# Nanobody substitutions against a methyltransferase DNA-binding domain protein

The target is methylated-DNA-[protein]-cysteine S-methyltransferase DNA binding domain-containing protein.

Target sequence: MTPFQRKVYALLKKVPKGKVTTYGALAKKLKSSPRAVGQALRVNPYAPKVPCHRVVSSDGSIGGFRGKTQGKAVREKIGLLRKEGIKIINGRVEKSSFSF

Starting nanobody, numbered sequentially along the chain: QVQLVESGGGLVQPGRSLRLSCAASGYTLSIAGVAWYRQAPGKQRELVASISWADYIKYADSVKGRFTISRDNGKNTVYLQMNSLKPEDTAVYYCNVRAEEYWGQGTQVTVSS

Structure prediction before any mutation:
Amino acid sequence: MTPFQRKVYALLKKVPKGKVTTYGALAKKLKSSPRAVGQALRVNPYAPKVPCHRVVSSDGSIGGFRGKTQGKAVREKIGLLRKEGIKIINGRVEKSSFSF
Amino acid sequence: QVQLVESGGGLVQPGRSLRLSCAASGYTLSIAGVAWYRQAPGKQRELVASISWADYIKYADSVKGRFTISRDNGKNTVYLQMNSLKPEDTAVYYCNVRAEEYWGQGTQVTVSS
């Protein structure tokens, strides 16, 4: 596990059940890029304890899941977030659900 | 209560194939990091293959091209397809959920003429 990955996972652990953050917000806090954050999340061996499913796009859209941007994988991510109490309307997470 | 149950082990001749299954109850594998480990007599347990929550896969060098890890989320099961088996693959194989340190009881694979 690289030092960058450790920082991403530590920060993401602060996002509680019922809240989300974004690739951009994580990248800003780490002075990095959304792409670098996404790569660290992809390889995360500690999911769901490190809750990568709570990371969405900056516009509130669900974004991709398991390399897909639509279909069963995205519906699965939506289901996970809704089970945690997150309101998703027209494919977008409600603003009140953002932790940072 | 969480249980991981490995199955599919057995005694086979070199060059043959086996498919191991790791079925979970009381825990959802679909978003978990899952790994297969093996331990041969007198050796330390070693990582064989792992699959992340996002389907990122790693293999030990000794099994690349011969073993394939996969998951079937509808059956809450992770598989290890083992082709071209060699005597050196003889071990007890364990399934593990990395984040929670859940382990199965293991399944014996013996490759012998």

All structures and binding effects described here are computed predictions, not measurements.

## Asp55 to Asn

Changing the nanobody's Asp55 to Asn, in CDR2, is predicted to be neutral. The amide keeps the shape and removes the charge, but neither design is placed reliably enough to read contacts. The starting design remains the baseline.

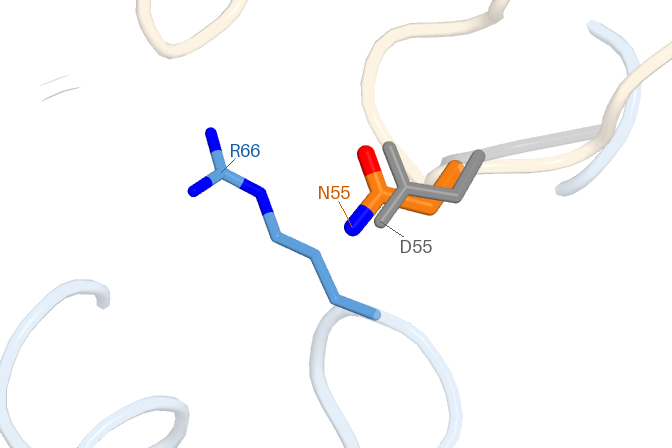
Asp55 to Asn, with the old side chain in gray, the new one in orange and target Arg66 in blue. Only one of the repeated predictions is pictured each time, with dashes for its possible hydrogen bonds; the text counts only contacts that most of the models share.

## Ile31 to Arg

Ile31 to Arg, in CDR1, is predicted to be deleterious. A long, charged side chain replaces a hydrophobic one, and the binding mode remains too uncertain to explain the loss.

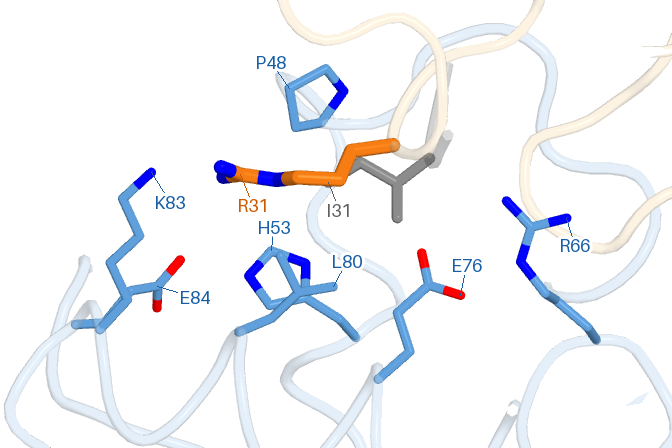
Ile31 to Arg, with target Pro48, His53 and Leu80.

## Ile31 to Thr

With Ile31 to Thr, predicted affinity also falls. There is still no dependable pose, but two losses with more polar residues suggest that hydrophobicity matters here.

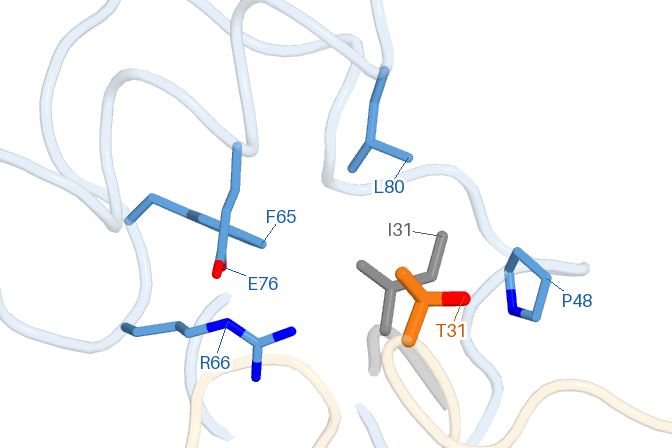
Ile31 to Thr, with target Pro48, Phe65 and Leu80.

## Gly33 to Tyr

Gly33 to Tyr, in CDR1, is predicted to be beneficial, and this mutant becomes the baseline. A well-defined complex now emerges, in which Tyr33 rests against target Pro45 and forms a backbone-to-backbone hydrogen bond with target Ala47. Aromatic rings pair well with proline, and replacing a flexible glycine may also steady the backbone.

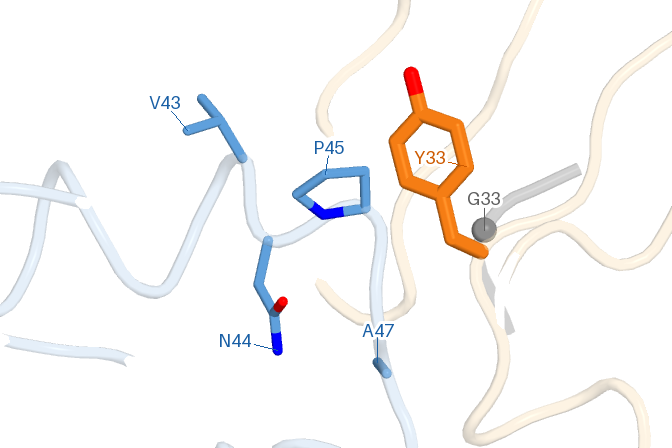
Gly33 to Tyr, with target Pro45 and Ala47.

## Ser52 to Thr

Ser52 to Thr, in CDR2, raises predicted affinity and is kept. Both residues hydrogen-bond to the backbone of target Arg42, but threonine also touches target Val43. Its extra methyl group probably adds nonpolar contact while preserving the polar one.

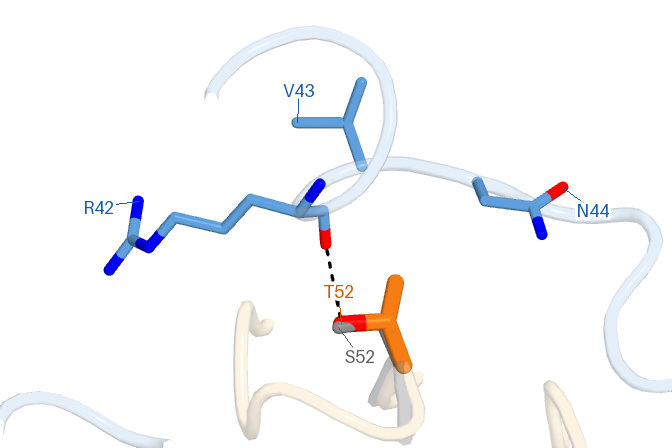
Ser52 to Thr, with target Arg42 and Val43.

## Glu100 to Asp

The CDR3 substitution Glu100 to Asp is predicted to be neutral and is not adopted. Glutamate only grazes target Lys49, whereas aspartate forms a salt bridge with it. The cost of taking water away from both charges may cancel their attraction.

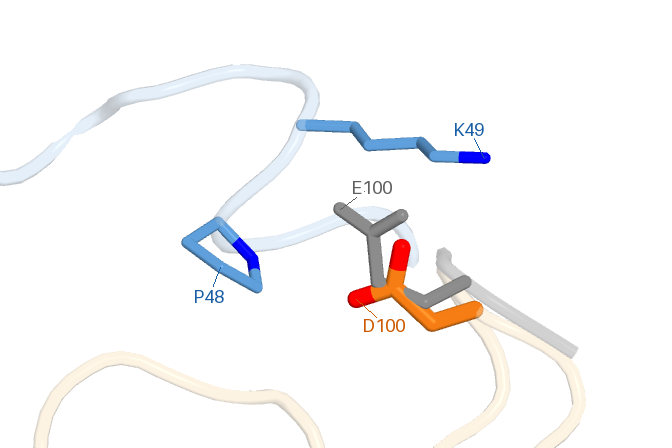
Glu100 to Asp, with target Pro48 and Lys49.

## Trp53 to Asp

Trp53 to Asp, in CDR2, is predicted to be strongly deleterious. The tryptophan lies against target Cys52, His53, Phe65 and Lys77, and its backbone hydrogen-bonds to target Arg66. With aspartate, the nanobody can no longer be placed reliably. A small, charged group presumably cannot replace the broad indole ring as an anchor.

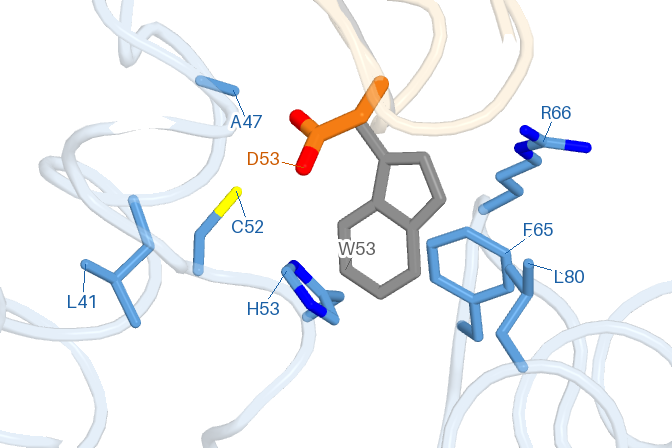
Trp53 to Asp, overlaid on the baseline pose, with target Cys52, His53, Phe65 and Arg66.

## Ala54 to Phe

With Ala54 to Phe, in CDR2, predicted affinity rises, and the substitution joins the baseline. Alanine touches only Arg42 on the target, while phenylalanine also reaches Leu41, Cys52 and Phe65. The ring appears to cover a largely hydrophobic patch beyond the reach of a methyl group.

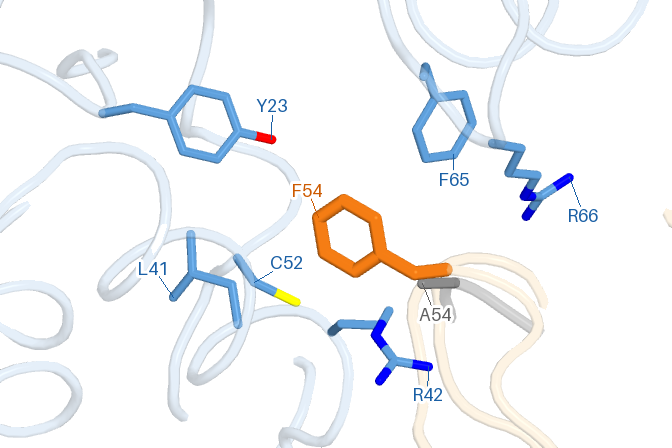
Ala54 to Phe, with target Leu41, Arg42, Cys52 and Phe65.

## Tyr27 to Trp

Tyr27 to Trp, in CDR1, is predicted to be deleterious. Either ring sits against target Pro48, but the CDR3 contacts shift. Nanobody Arg98 leaves target Tyr46 for Pro48 and Lys49, and nanobody Ala99 gains a main-chain hydrogen bond with target Pro45. These mixed changes do not clearly explain the loss.

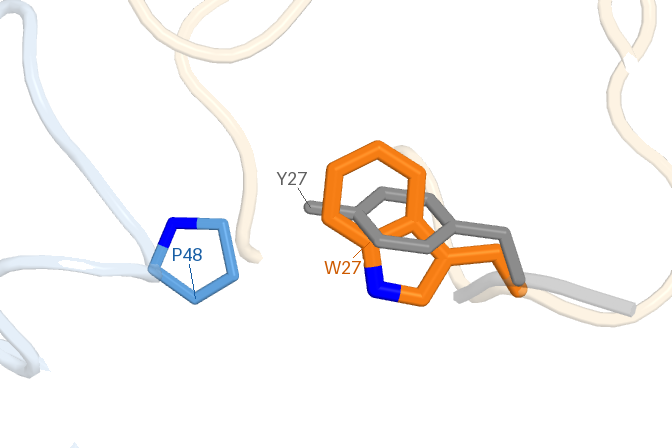
Tyr27 to Trp, with target Pro48.

## Tyr56 to Gln

When CDR2 carries Tyr56 to Gln, predicted affinity falls. Tyrosine lies across target Arg42 and Val43, whereas glutamine merely brushes Arg42. Nanobody Arg98 also loses its contact with target Tyr46. A flexible amide seems a poor replacement for the ring's flat packing surface.

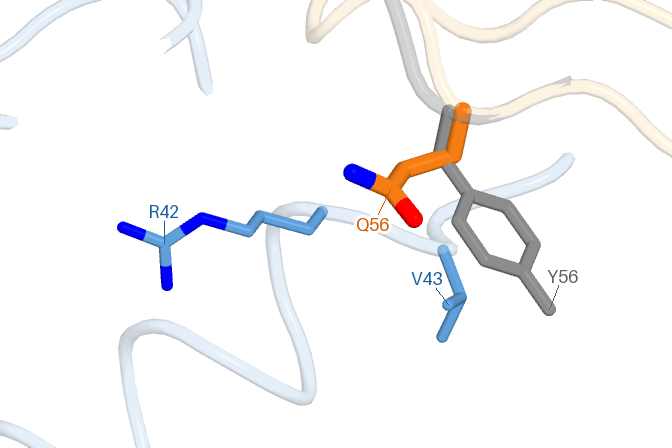
Tyr56 to Gln, with target Arg42 and Val43.

## Phe54 to Ile

Phe54 to Ile is predicted to be strongly deleterious. On the target, isoleucine keeps Arg42 and Phe65 and adds Arg66, but gives up Leu41 and Cys52. Nanobody Trp53 also loses contact with target Leu80, and framework Asn73 loses a hydrogen bond to target Glu76. The altered shape may disturb how the surrounding interface sits.

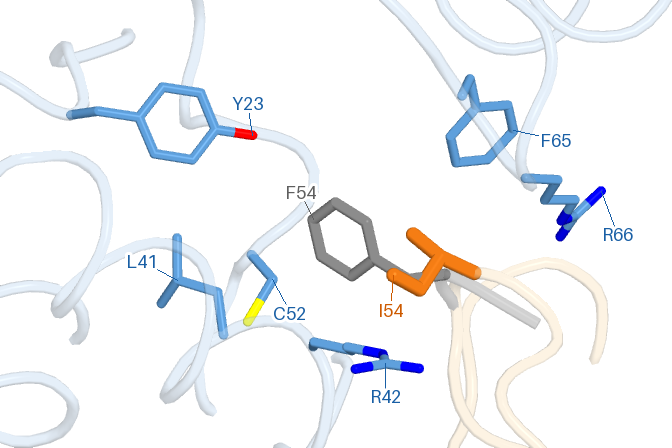
Phe54 to Ile, with target Leu41, Arg42, Cys52, Phe65 and Arg66.

## Phe54 to Leu

With Phe54 to Leu, predicted affinity again falls sharply. Leucine retains target Leu41 and Arg42 but misses Cys52 and Phe65. Hydrophobicity alone is apparently insufficient when the side chain covers only part of the patch.

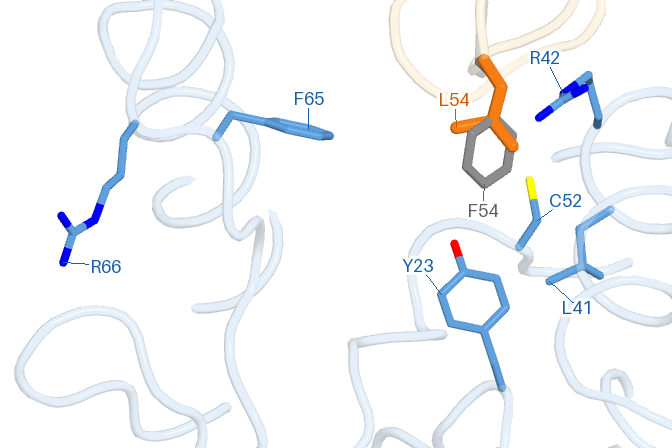
Phe54 to Leu, with target Leu41, Arg42, Cys52 and Phe65.

## Phe54 to Val

Phe54 to Val is predicted to be deleterious. Like isoleucine, valine touches target Arg42, Phe65 and Arg66 and misses Leu41 and Cys52. Nanobody Trp53 trades target Lys77 and Leu80 for Ala47, while the backbone of nanobody Ser30 gains a hydrogen bond to target Arg66. These gains might explain why valine costs less than isoleucine.

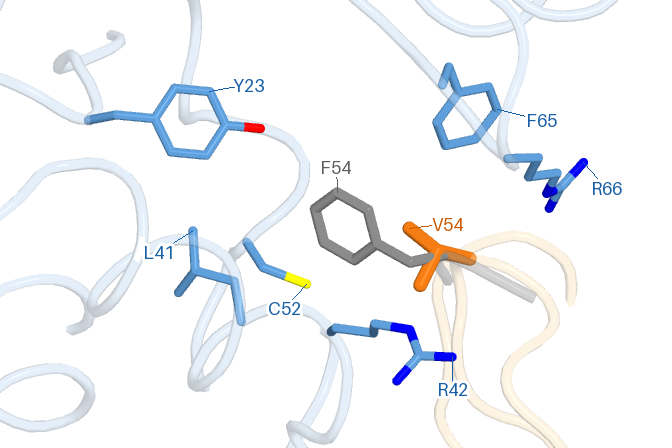
Phe54 to Val, with target Arg42, Phe65 and Arg66.

## Tyr33 to Asp

Tyr33 to Asp causes a steep fall in predicted affinity. Tyrosine provides packing with target Pro45 and a backbone hydrogen bond with target Ala47, whereas the mutant has no well-defined binding mode. Glycine also leaves the pose uncertain, which suggests that the ring itself matters, beyond any stiffening of the backbone.

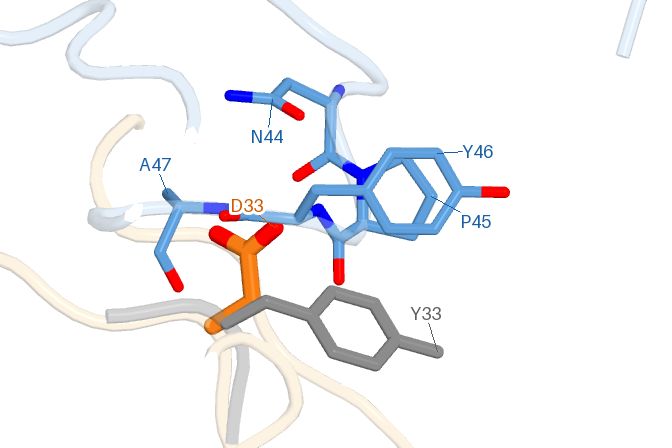
Tyr33 to Asp, overlaid on the baseline pose, with target Pro45 and Ala47.

## Phe54 to Met

Phe54 to Met is predicted to be deleterious. Methionine stays against target Arg42 and Phe65 but loses Leu41 and Cys52. Although long and adaptable, it probably lacks the breadth of a phenyl ring.

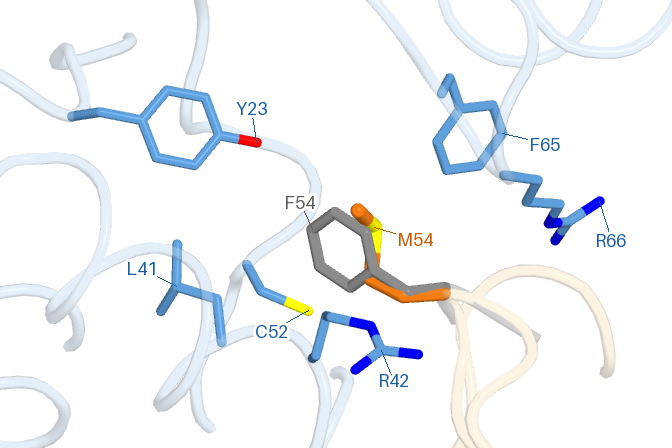
Phe54 to Met, with target Leu41, Arg42, Cys52 and Phe65.

## Phe54 to Arg

For Phe54 to Arg, predicted affinity falls. Arginine keeps contact with target Leu41 and Arg42, and hydrogen-bonds to target Tyr23 and the backbone of Cys52. However, it loses target Phe65 and brings a positive charge near target Lys77. Lost packing and repulsion plausibly outweigh the new bonds.

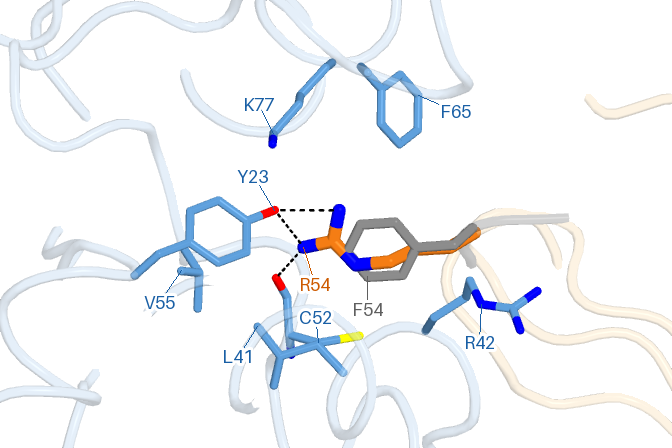
Phe54 to Arg, with target Tyr23, Cys52, Phe65 and Lys77.

## Asp55 to Glu

Asp55 to Glu leaves predicted affinity about the same, so aspartate stays. Both acids lie against target Arg66 and form a salt bridge with it. The flexible arginine seems to accommodate either length.

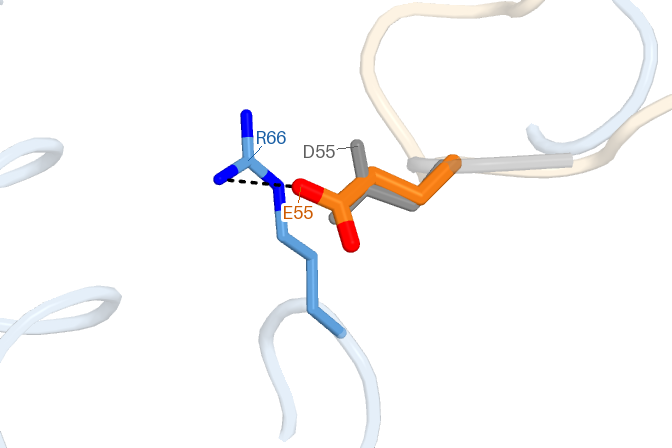
Asp55 to Glu, with target Arg66.

## Ser30 to Ala

Ser30 to Ala, in CDR1, is predicted to be beneficial and is carried forward. The substitution removes a hydroxyl group, but both residues make only marginal contact with target Arg66 and Leu80. The contacts do not explain the gain.

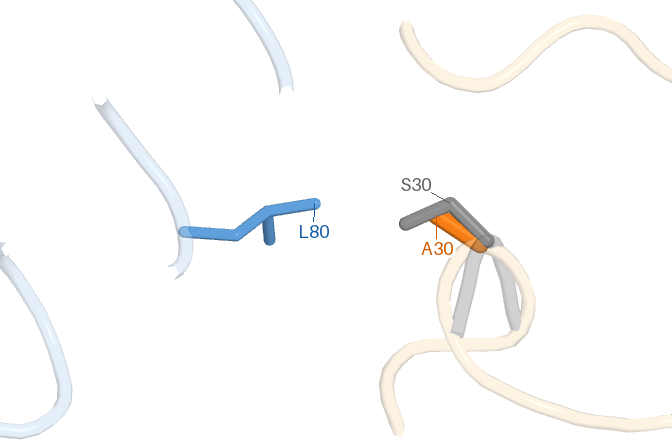
Ser30 to Ala, with target Leu80.

## Ala32 to Gly

Ala32 to Gly, in CDR1, is predicted to be strongly deleterious. Both residues only skim target Ala47 and Pro48. Nanobody Tyr27 even gains a hydrogen bond to the backbone of target Ala47, and nanobody Ala99 gains packing and a main-chain hydrogen bond with target Pro45. The contacts leave the loss unexplained, though glycine may make the loop too flexible.

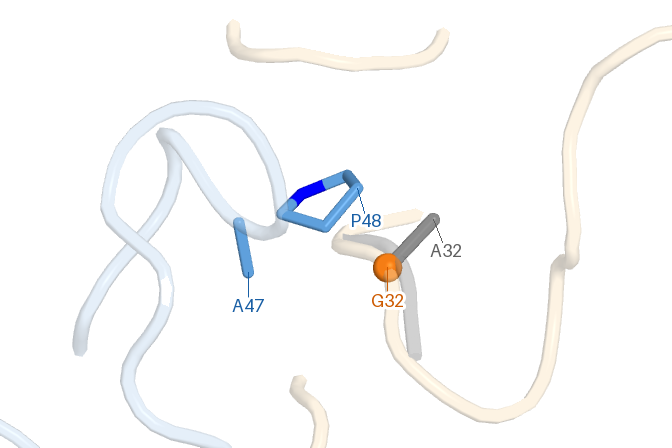
Ala32 to Gly, with target Ala47 and Pro48.

## The resulting design

The best design combines Ser30 to Ala, Gly33 to Tyr, Ser52 to Thr and Ala54 to Phe. Its interface is confidently modelled, and its predicted affinity is far above that of the starting nanobody.

Final sequence: QVQLVESGGGLVQPGRSLRLSCAASGYTLAIAYVAWYRQAPGKQRELVASITWFDYIKYADSVKGRFTISRDNGKNTVYLQMNSLKPEDTAVYYCNVRAEEYWGQGTQVTVSS

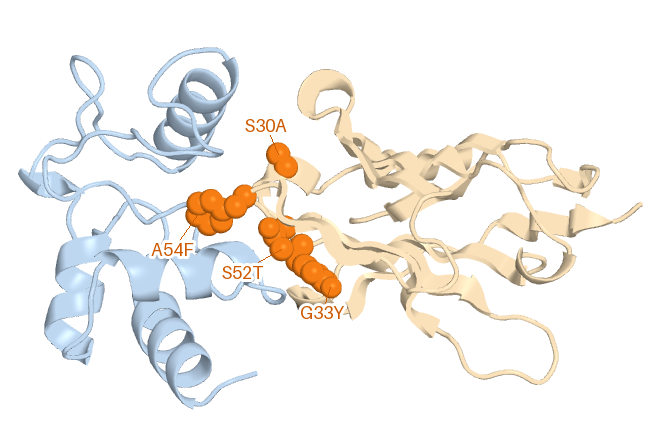
The final complex, with the target in pale blue, the nanobody in pale orange and the substituted side chains as orange spheres.

## What this target wants from a binder

The predictions favor an aromatic core in CDR2. Trp53 covers target Cys52, His53, Phe65, Lys77 and Leu80. At position 54, phenylalanine is the only residue tried that spans target Leu41, Arg42, Cys52 and Phe65 together. Tyr56 and Thr52 engage target Arg42 and Val43, the first with a ring and the second with a small side chain that both packs and hydrogen-bonds. Either acid at position 55 can pair with target Arg66.

In CDR1, the predictions favor Tyr33 against target Pro45, Tyr27 against target Pro48, and hydrophobic Ile31 against target Pro48, His53 and Leu80. Alanine is preferred at positions 30 and 32 despite little direct contact. In CDR3, Arg98 and Ala99 touch target Tyr46, though neither is tested by substitution.

The models argue most strongly against aspartate at positions 33 and 53, isoleucine or leucine at 54, and glycine at 32. They also disfavor tryptophan at 27, arginine or threonine at 31, valine, methionine or arginine at 54, and glutamine at 56. Overall, they reward well-fitted aromatic packing more reliably than an extra hydrogen bond or salt bridge.